# A minibinder against a pteridine pyrophosphokinase

The starting design, a 78-residue minibinder, lay along an exposed strand edge of 2-amino-4-hydroxy-6-hydroxymethyldihydropteridine pyrophosphokinase from Alphaproteobacteria. None of these binders was made or tested; all structures and binding effects are predictions.

Target sequence: MGAAANPFLYALGIGSNQARSARLTPRAMVNAALADLAQPPFSLIARSTIINTAPLGPSLRRYANAAALVATDLPPPAVLAALKSMERAAGRRQGRRWAARPLDLDILLWSGGRVDGRSLTIPHPAFRSRDFVLRPLQQVAPRWRDPITALTTRHLHARAKKPKPVDRSAPRH

Starting design: MEDIELSEDEFELFPLALAEVLEKFIKLAEKEGDKEKAEKYKKYRDELLKTGKPFIIVKNEDGELYQDILMDLIEDNQ

Structure prediction before any mutation:
Amino acid sequence: MGAAANPFLYALGIGSNQARSARLTPRAMVNAALADLAQPPFSLIARSTIINTAPLGPSLRRYANAAALVATDLPPPAVLAALKSMERAAGRRQGRRWAARPLDLDILLWSGGRVDGRSLTIPHPAFRSRDFVLRPLQQVAPRWRDPITALTTRHLHARAKKPKPVDRSAPRH
Amino acid sequence: MEDIELSEDEFELFPLALAEVLEKFIKLAEKEGDKEKAEKYKKYRDELLKTGKPFIIVKNEDGELYQDILMDLIEDNQ
């Protein structure tokens, strides 16, 4: 109908971090975001499992993380704007006017390569070091190569899970 | 160690959505006159709709060749 456009693929990170008392759970927020990503201007190609973490110690916050592989004609700045709109809508659905944002949506990877802008950096600068990002990401795009390192998301995940070095202090020996 | 609990929600591929994306790439390749790319993507679409999988395994005398539909789309169109 409109002018021909270049279809792009994006790997997106989806996170929710909410107080235990919040009306909607982090999992519910992640699922709602996935449903939004299945609607125009996006086509949802794949979704990961949702990783949930229970609060530990004095923290009252709960976390959920997932990844999505989407297609769209939108270029990166327009995708960012759409994701920010969904984050704001998620805040309204939670109904808390003073609460921290209940949903975080990140662009992890883009089929067009790199973006090095003041307000937008792709690949996302922190994705390579975070297991809660890499684990779901490698489910939806295991062989997608990071243009910075040339490593696949699967390889990045395996590297991030490396066990700590064994202490080599003198044996008692 | 792996204290993060996996959700009951499962990984899910949406083959019809991927097939629609492939249709867009087919049309783009045809518009650009790239017949080889268009025919490759048509084969990918047909296999995807048949198997529901985002890859093709081709068996021959030398073993199995793995063709990743998603990776080819990304690499061919960068």

Binder E12 and F14 formed backbone hydrogen bonds with target R47 and I45, and the F14 ring covered target L44 through R47. The binder's first helix ran over target I45, A71 and P7, while its third helix met target L9, L69, S111, R143 and W144. Binder D9 and D68 made salt bridges with target R27 and R143, respectively.

Each round mutated the baseline, the best design up to that point, initially the starting design.

## The N-terminal loop and the helices

Round 1 combined I to V at position 4, E to D at position 5 and E to K at position 75. The variant was predicted to be neither a stronger nor a weaker binder, and was set aside. Binder I4 and E5 had only grazed the target near N52, and their shorter replacements made no lasting contact. Position 75 stayed clear with either charge, so there was apparently little to lose.

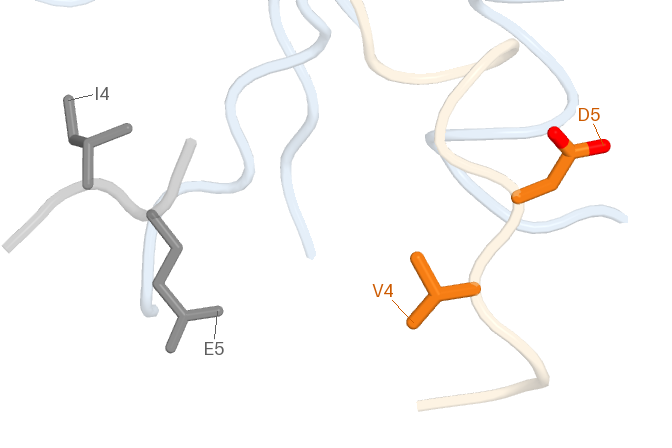
I to V at position 4 and E to D at position 5, with the old binder overlaid on the new pose; close-ups show old side chains in gray, new ones in orange and target residues in blue, though none is near enough here. These views use one predicted model apiece and draw its polar contacts as dashes; some don't hold up in repeat predictions, and the text doesn't count them.

In round 2, F to Y at position 25, L to N at position 28 and E to K at position 32 rendered the binder more potent in the prediction, giving a new baseline. In the first helix, Y25 kept the ring against target P7, added contact with N6 and hydrogen-bonded to the P7 backbone. Where binder L28 had merely brushed the target, N28 hydrogen-bonded to target N6 and the A5 backbone. K32 stayed out of contact. A loop with exposed backbone plausibly suits such polar partners, though no mutation was isolated.

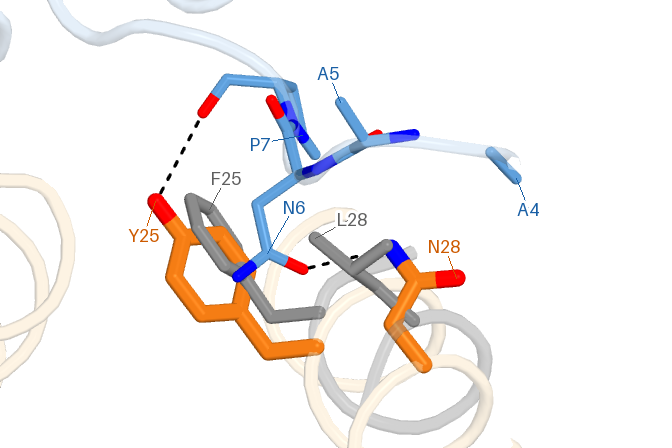
L to N at position 28 and F to Y at position 25, beside target A4, A5, N6 and P7.

With L to R at position 70 and M to L at position 71, the modelled complex in round 3 seemed far more loosely bound. Binder L71 still lay against target R143 and W144, but R70 lost the leucine's contact with target L69, and the pose shifted. Arginine may fit that hydrophobic patch poorly, although the change at 71 could have contributed. Both were dropped.

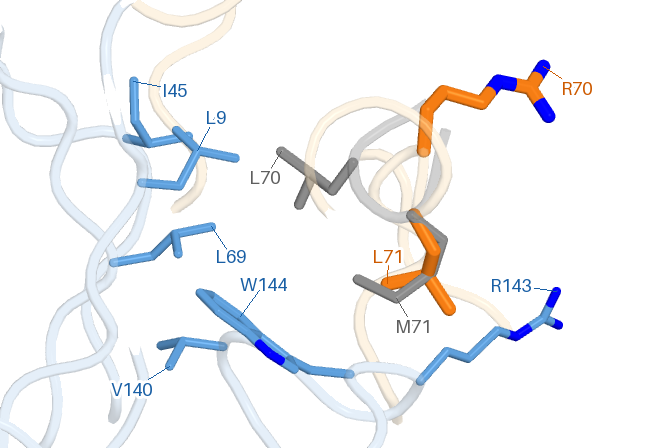
M to L at position 71 and L to R at position 70, with target L9, I45, L69, V140, R143 and W144.

Round 4 changed the binder by E to D at position 8, K to P at position 31 and L to K at position 73. Severe impairment of binding was predicted, and the baseline stayed. Position 8 remained marginal to target R27, but K73 gave up the leucine's contact with target L9, and the pose moved. Position 31 touched nothing, yet proline removes a backbone NH and may have distorted the first helix.

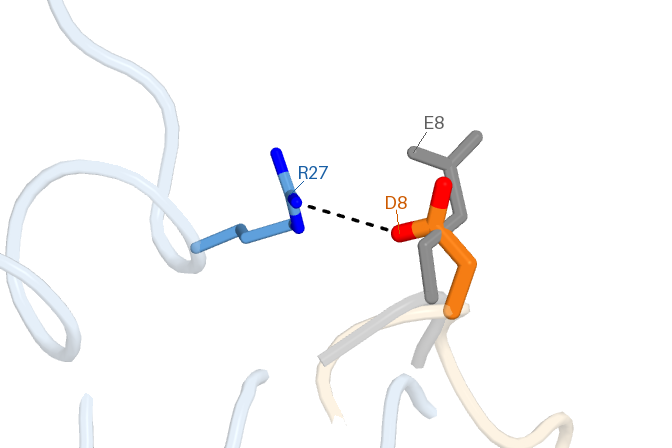
E to D at position 8, near target R27.

## The strand edge and its surroundings

Round 5 brought F to I at position 11, F to L at position 14 and M to Q at position 71. Predicted association was disfavored relative to the baseline, which was kept. Binder I11 lost target V140, L14 lost A46 and R47 while keeping its backbone bond to I45, and Q71 only skimmed R143 and W144. Hydrophobic coverage thinned in several places, and the losses may have added up.

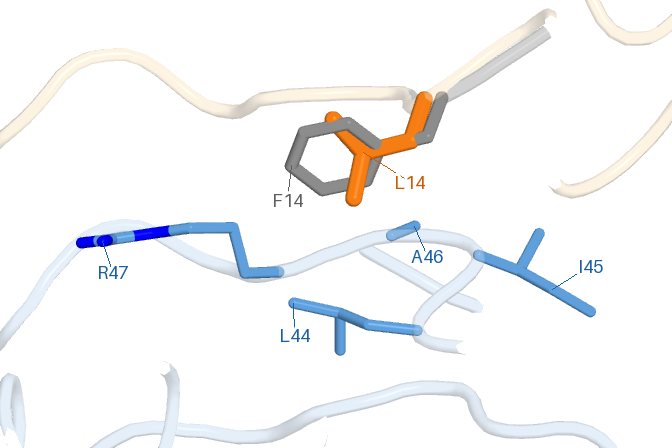
F to L at position 14, against target L44, I45, A46 and R47.

The round 6 variant, with I to V at position 4 and N to L at position 60, was predicted to be the stronger binder and became the baseline. Binder L60 rested against target Q139, where asparagine had made no stable contact, and V4 lay loosely near R27 and R47. The pose shifted: binder D3 took over the R27 salt bridge from D9 and hydrogen-bonded to target N31, binder L6 gained a backbone hydrogen bond with T49, and binder F11 left Q139 and V140. Valine had brought no gain in round 1, which hints at the leucine, but the background differed and the whole rearrangement may matter.

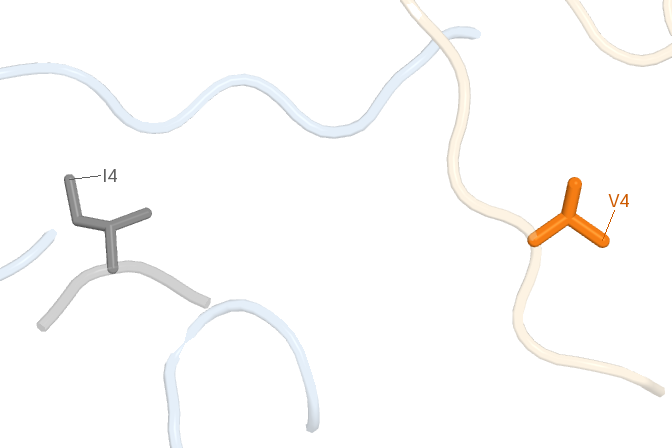
I to V at position 4, with the old binder overlaid on the new pose and no target residue close enough to draw.

In round 7, F to Y at position 14, V to L at position 21 and L to K at position 70 left the binder much less potent by prediction, and were discarded. Binder Y14 kept the phenylalanine's contacts, and L21 added target P7 to A71. Binder K70 kept target L69 but traded A141 for a hydrogen bond to the V140 backbone. These local changes hardly explain the drop; the loss of the D3 and L6 hydrogen bonds to target N31 and T49 may be more telling.

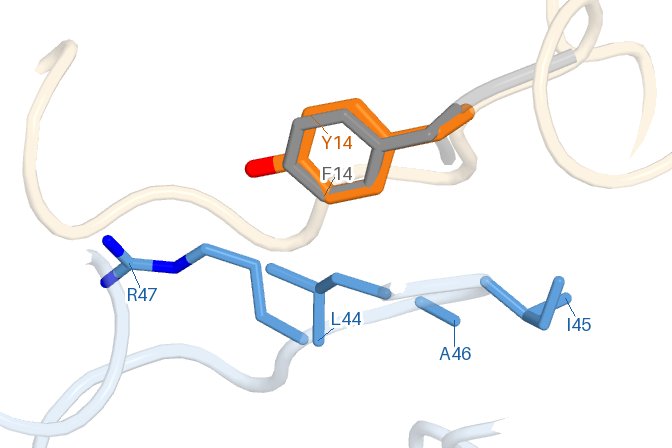
F to Y at position 14, against target L44, I45, A46 and R47.

With E to A at position 5, E to D at position 10 and L to M at position 18, the round 8 complex seemed far more loosely bound in the model, and was rejected. The variant could not be placed reliably. In the baseline, binder E5 paired with target R27, L18 lay against I45, and E10 was peripheral. Alanine cannot make that salt bridge, and flexible methionine may cover I45 less well, but either explanation is conjecture.

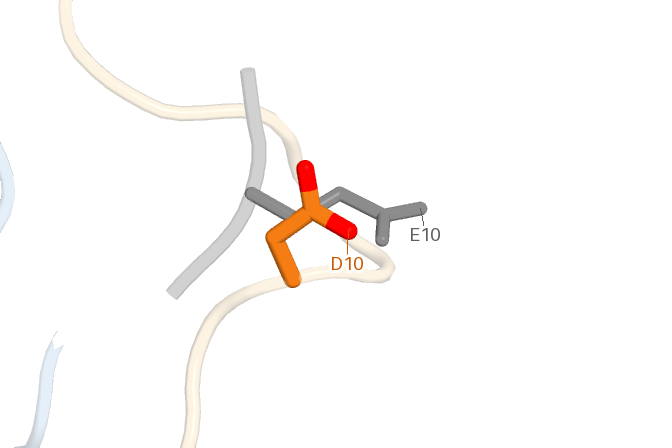
E to D at position 10, with the variant overlaid on the earlier pose and no target residue close enough to draw.

## Around the third helix and the strand

Round 9 introduced E to K at position 8, Y to W at position 66 and L to K at position 70. No net effect on binding was predicted, so the baseline stood. Binder K8 lost the salt bridge to target R135 but kept its backbone bond with Q139. W66 lost the tyrosine's contact with target A46 and its hydrogen bond to the V140 backbone, which K70 now supplied. Lysine's hydrocarbon stem can still lie against target L69, and its tolerance here suggests that it was not the sole cause in round 7.

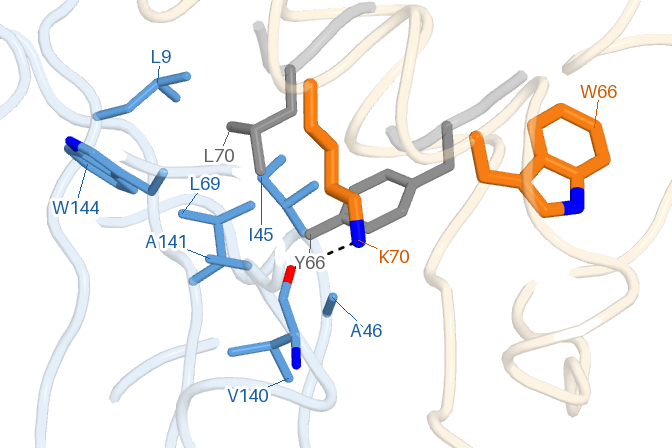
L to K at position 70 and Y to W at position 66, with target A46, L69, V140 and A141 among the neighbors.

For the round 10 binder, carrying A to G at position 17, E to D at position 23 and K to A at position 50, computed association was strongly disfavored, and the baseline remained. No dependable pose emerged. Only A17 had touched the target, lightly, at L44 and I45. Glycine and aspartate both favor helix less than the residues they replaced, so the first helix may have been destabilized.

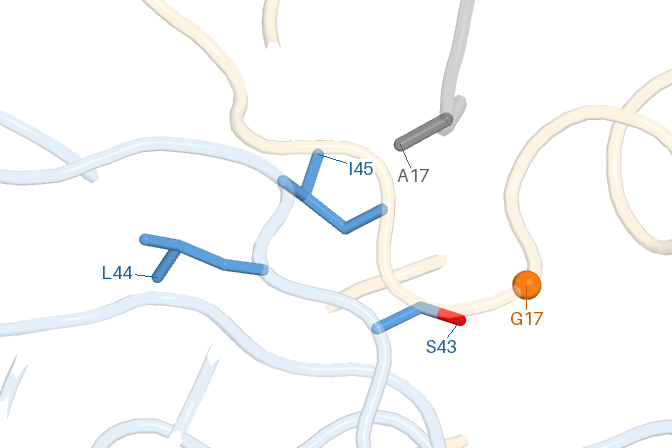
A to G at position 17, overlaid on the earlier pose near target S43, L44 and I45.

The round 11 variant, with L to Y at position 60 and D to E at position 68, was predicted to bind neither more nor less strongly, and was not kept. Binder Y60 only grazed target Q138 and Q139, and E68 lost the R143 salt bridge. Binder E64 picked up that arginine, perhaps compensating.

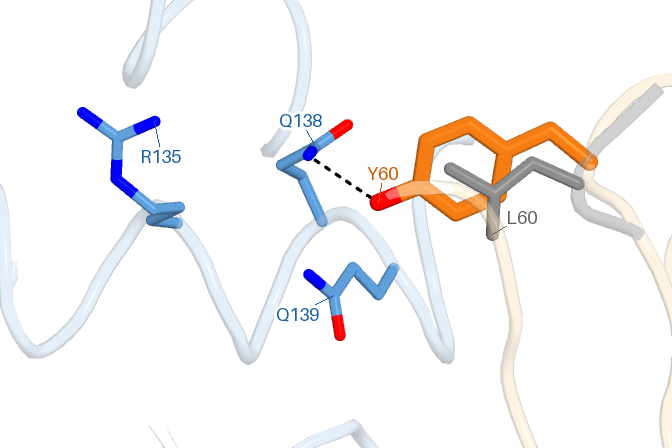
L to Y at position 60, near target R135, Q138 and Q139.

In round 12, V to A at position 4, E to D at position 5 and F to L at position 14 left predicted potency about the same, and the baseline unchanged. Binder A4 was out of contact, and the shorter D5 no longer bridged to target R27. L14 again kept target L44 and I45, including the backbone bond. The ring therefore seemed dispensable, pointing to the other mutations, or their combination with leucine, in round 5.

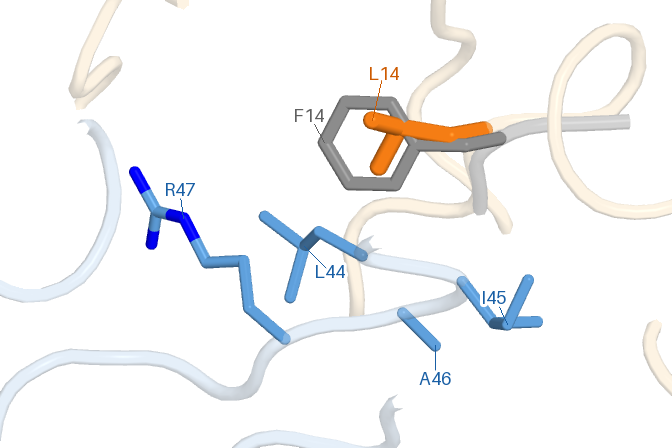
F to L at position 14, beside target L44, I45, A46 and R47.

With E to M at position 64, L to F at position 70 and I to T at position 74, the predicted complex in round 13 seemed just as tightly bound, and was passed over. Binder F70 kept target L69 and exchanged A141 for I45. T74 retained S111 and W144 and added L9, while M64 only brushed R143. This surface apparently accepted a range of uncharged shapes.

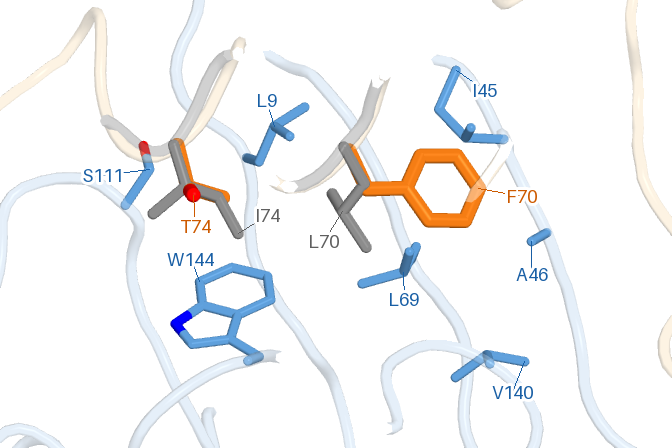
L to F at position 70 and I to T at position 74, with target L9, I45, L69, S111 and W144.

Round 14 made E to I at position 12 and E to P at position 64, with no net effect on computed binding and no change of baseline. Binder I12 lost the salt bridge to target R47 but kept the backbone pairing and still lay against it, suggesting that the charge was secondary. Position 64 remained off the interface.

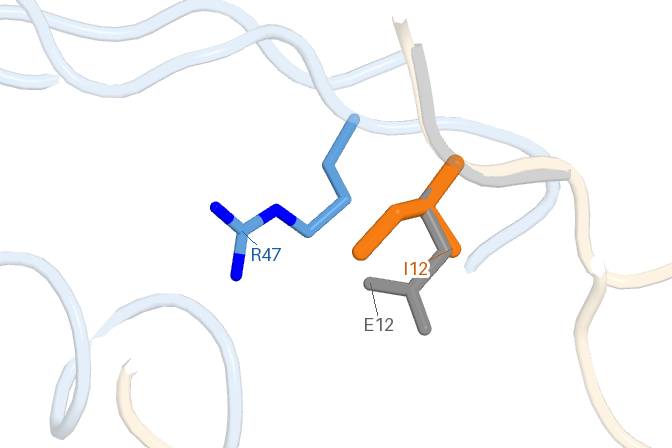
E to I at position 12, beside target R47.

## The N-terminal segment and neighboring sites

In round 15, with M to S at position 1, F to Q at position 14 and L to R at position 70, predicted association was heavily disfavored, and the variant was dropped. Binder S1 lost target L44. Q14 kept the same contacts as leucine had, but set a polar amide against hydrophobic L44 and I45. R70 touched target L69 and bonded to the V140 backbone, much as the tolerated lysine did. The pose shifted, and binder D3 and L6 lost their polar links to target R27, N31 and T49, echoing round 7.

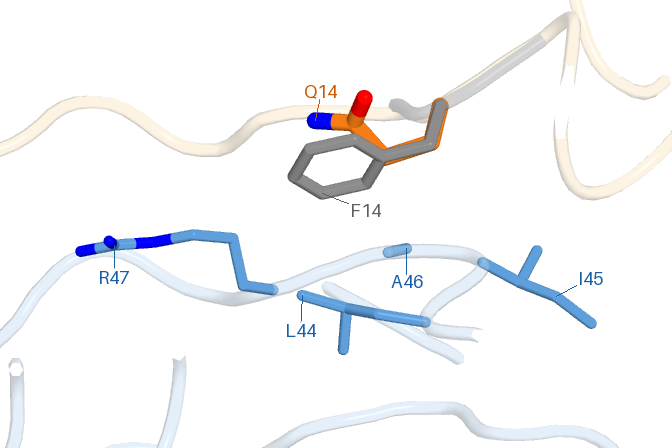
F to Q at position 14, against target L44, I45, A46 and R47.

The round 16 variant, with L to T at position 6, Y to L at position 25 and L to M at position 73, was predicted to be a far weaker binder and was discarded. Its placement was too uncertain to read contacts. The original residues had held target T49, the N6 and P7 loop, and L9, respectively. Leucine cannot make the Y25 hydrogen bond, but any of the three could have contributed.

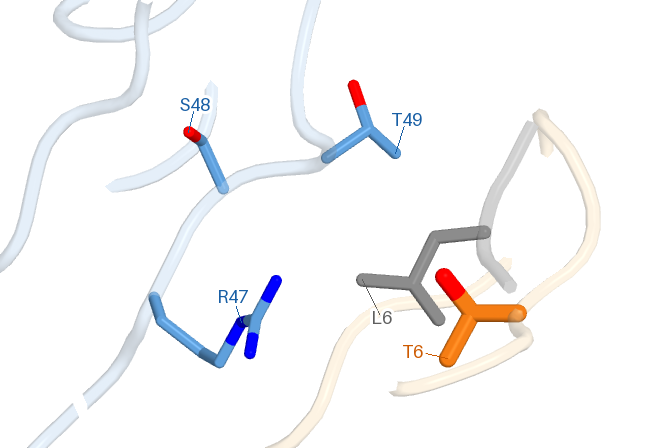
L to T at position 6, overlaid on the earlier pose near target R47, S48 and T49.

In round 17, F to M at position 11, F to L at position 14 and A to P at position 17 sharply lowered predicted potency, and none was retained. Again there was no trustworthy pose. With L14 tolerated in round 12, suspicion falls on losing the F11 ring against target A46, or on proline straining the first helix beside target L44 and I45.

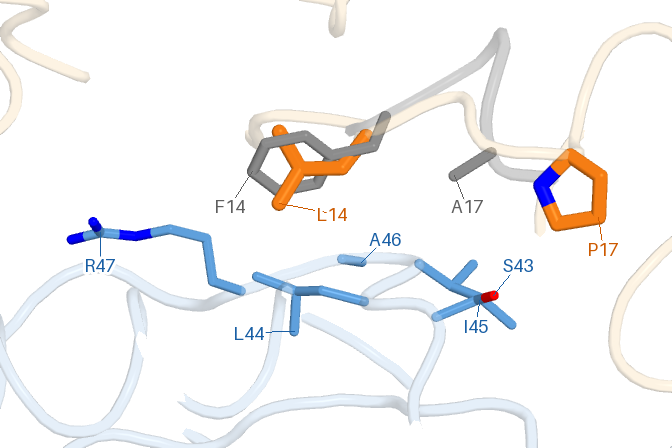
F to L at position 14 and A to P at position 17, overlaid on the earlier pose along target S43 through R47.

With E to V at position 12 and L to K at position 60, the modelled complex in round 18 seemed just as tightly bound, and the baseline held. Binder V12, a good strand former like isoleucine, kept the backbone pairing with target R47 without the salt bridge. K60 left target Q139 and only skimmed Q138, so the leucine's contact seemed inessential, as in round 11.

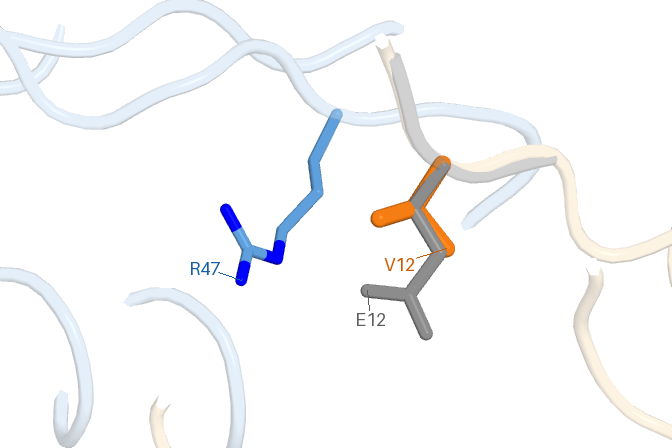
E to V at position 12, beside target R47.

## What the target wants

The best design came from round 6, with a confidently modelled interface and much better predicted binding than the start. It carried Y25, N28 and K32 from round 2, plus V4 and L60.

Final design: MEDVELSEDEFELFPLALAEVLEKYIKNAEKKGDKEKAEKYKKYRDELLKTGKPFIIVKLEDGELYQDILMDLIEDNQ

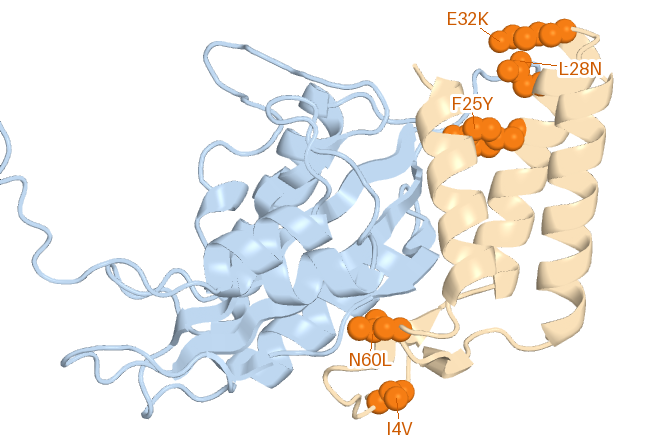
The final complex, with the target in pale blue, the binder in pale orange and side chains that differ from the start as orange spheres.

The predictions favor backbone pairing from binder positions 12 and 14 to target R47 and I45. Position 12 accepted glutamate, isoleucine or valine, and position 14 phenylalanine or leucine. On one flank, they favor Y25 and N28 together, offering hydrogen bonds to the target's A5 to P7 loop. On the other, they favor an acidic D3 at target R27 and N31, with binder L6 held against T49.

Hydrophobic residues at binder 11, 18, 71 and 73 are worth keeping against target A46, I45, R143 and L9, although each was changed only alongside others. Position 70 needs to cover target L69, which leucine, phenylalanine and, in one setting, lysine did without predicted cost. Positions 4, 60 and 64, and the salt bridges from 8, 12 and 68, looked negotiable.

The combinations to avoid, by these predictions, included proline or glycine in the first helix, arginine at 70, or tyrosine or glutamine at 14, or loosened the N-terminal loop from target N31 and T49.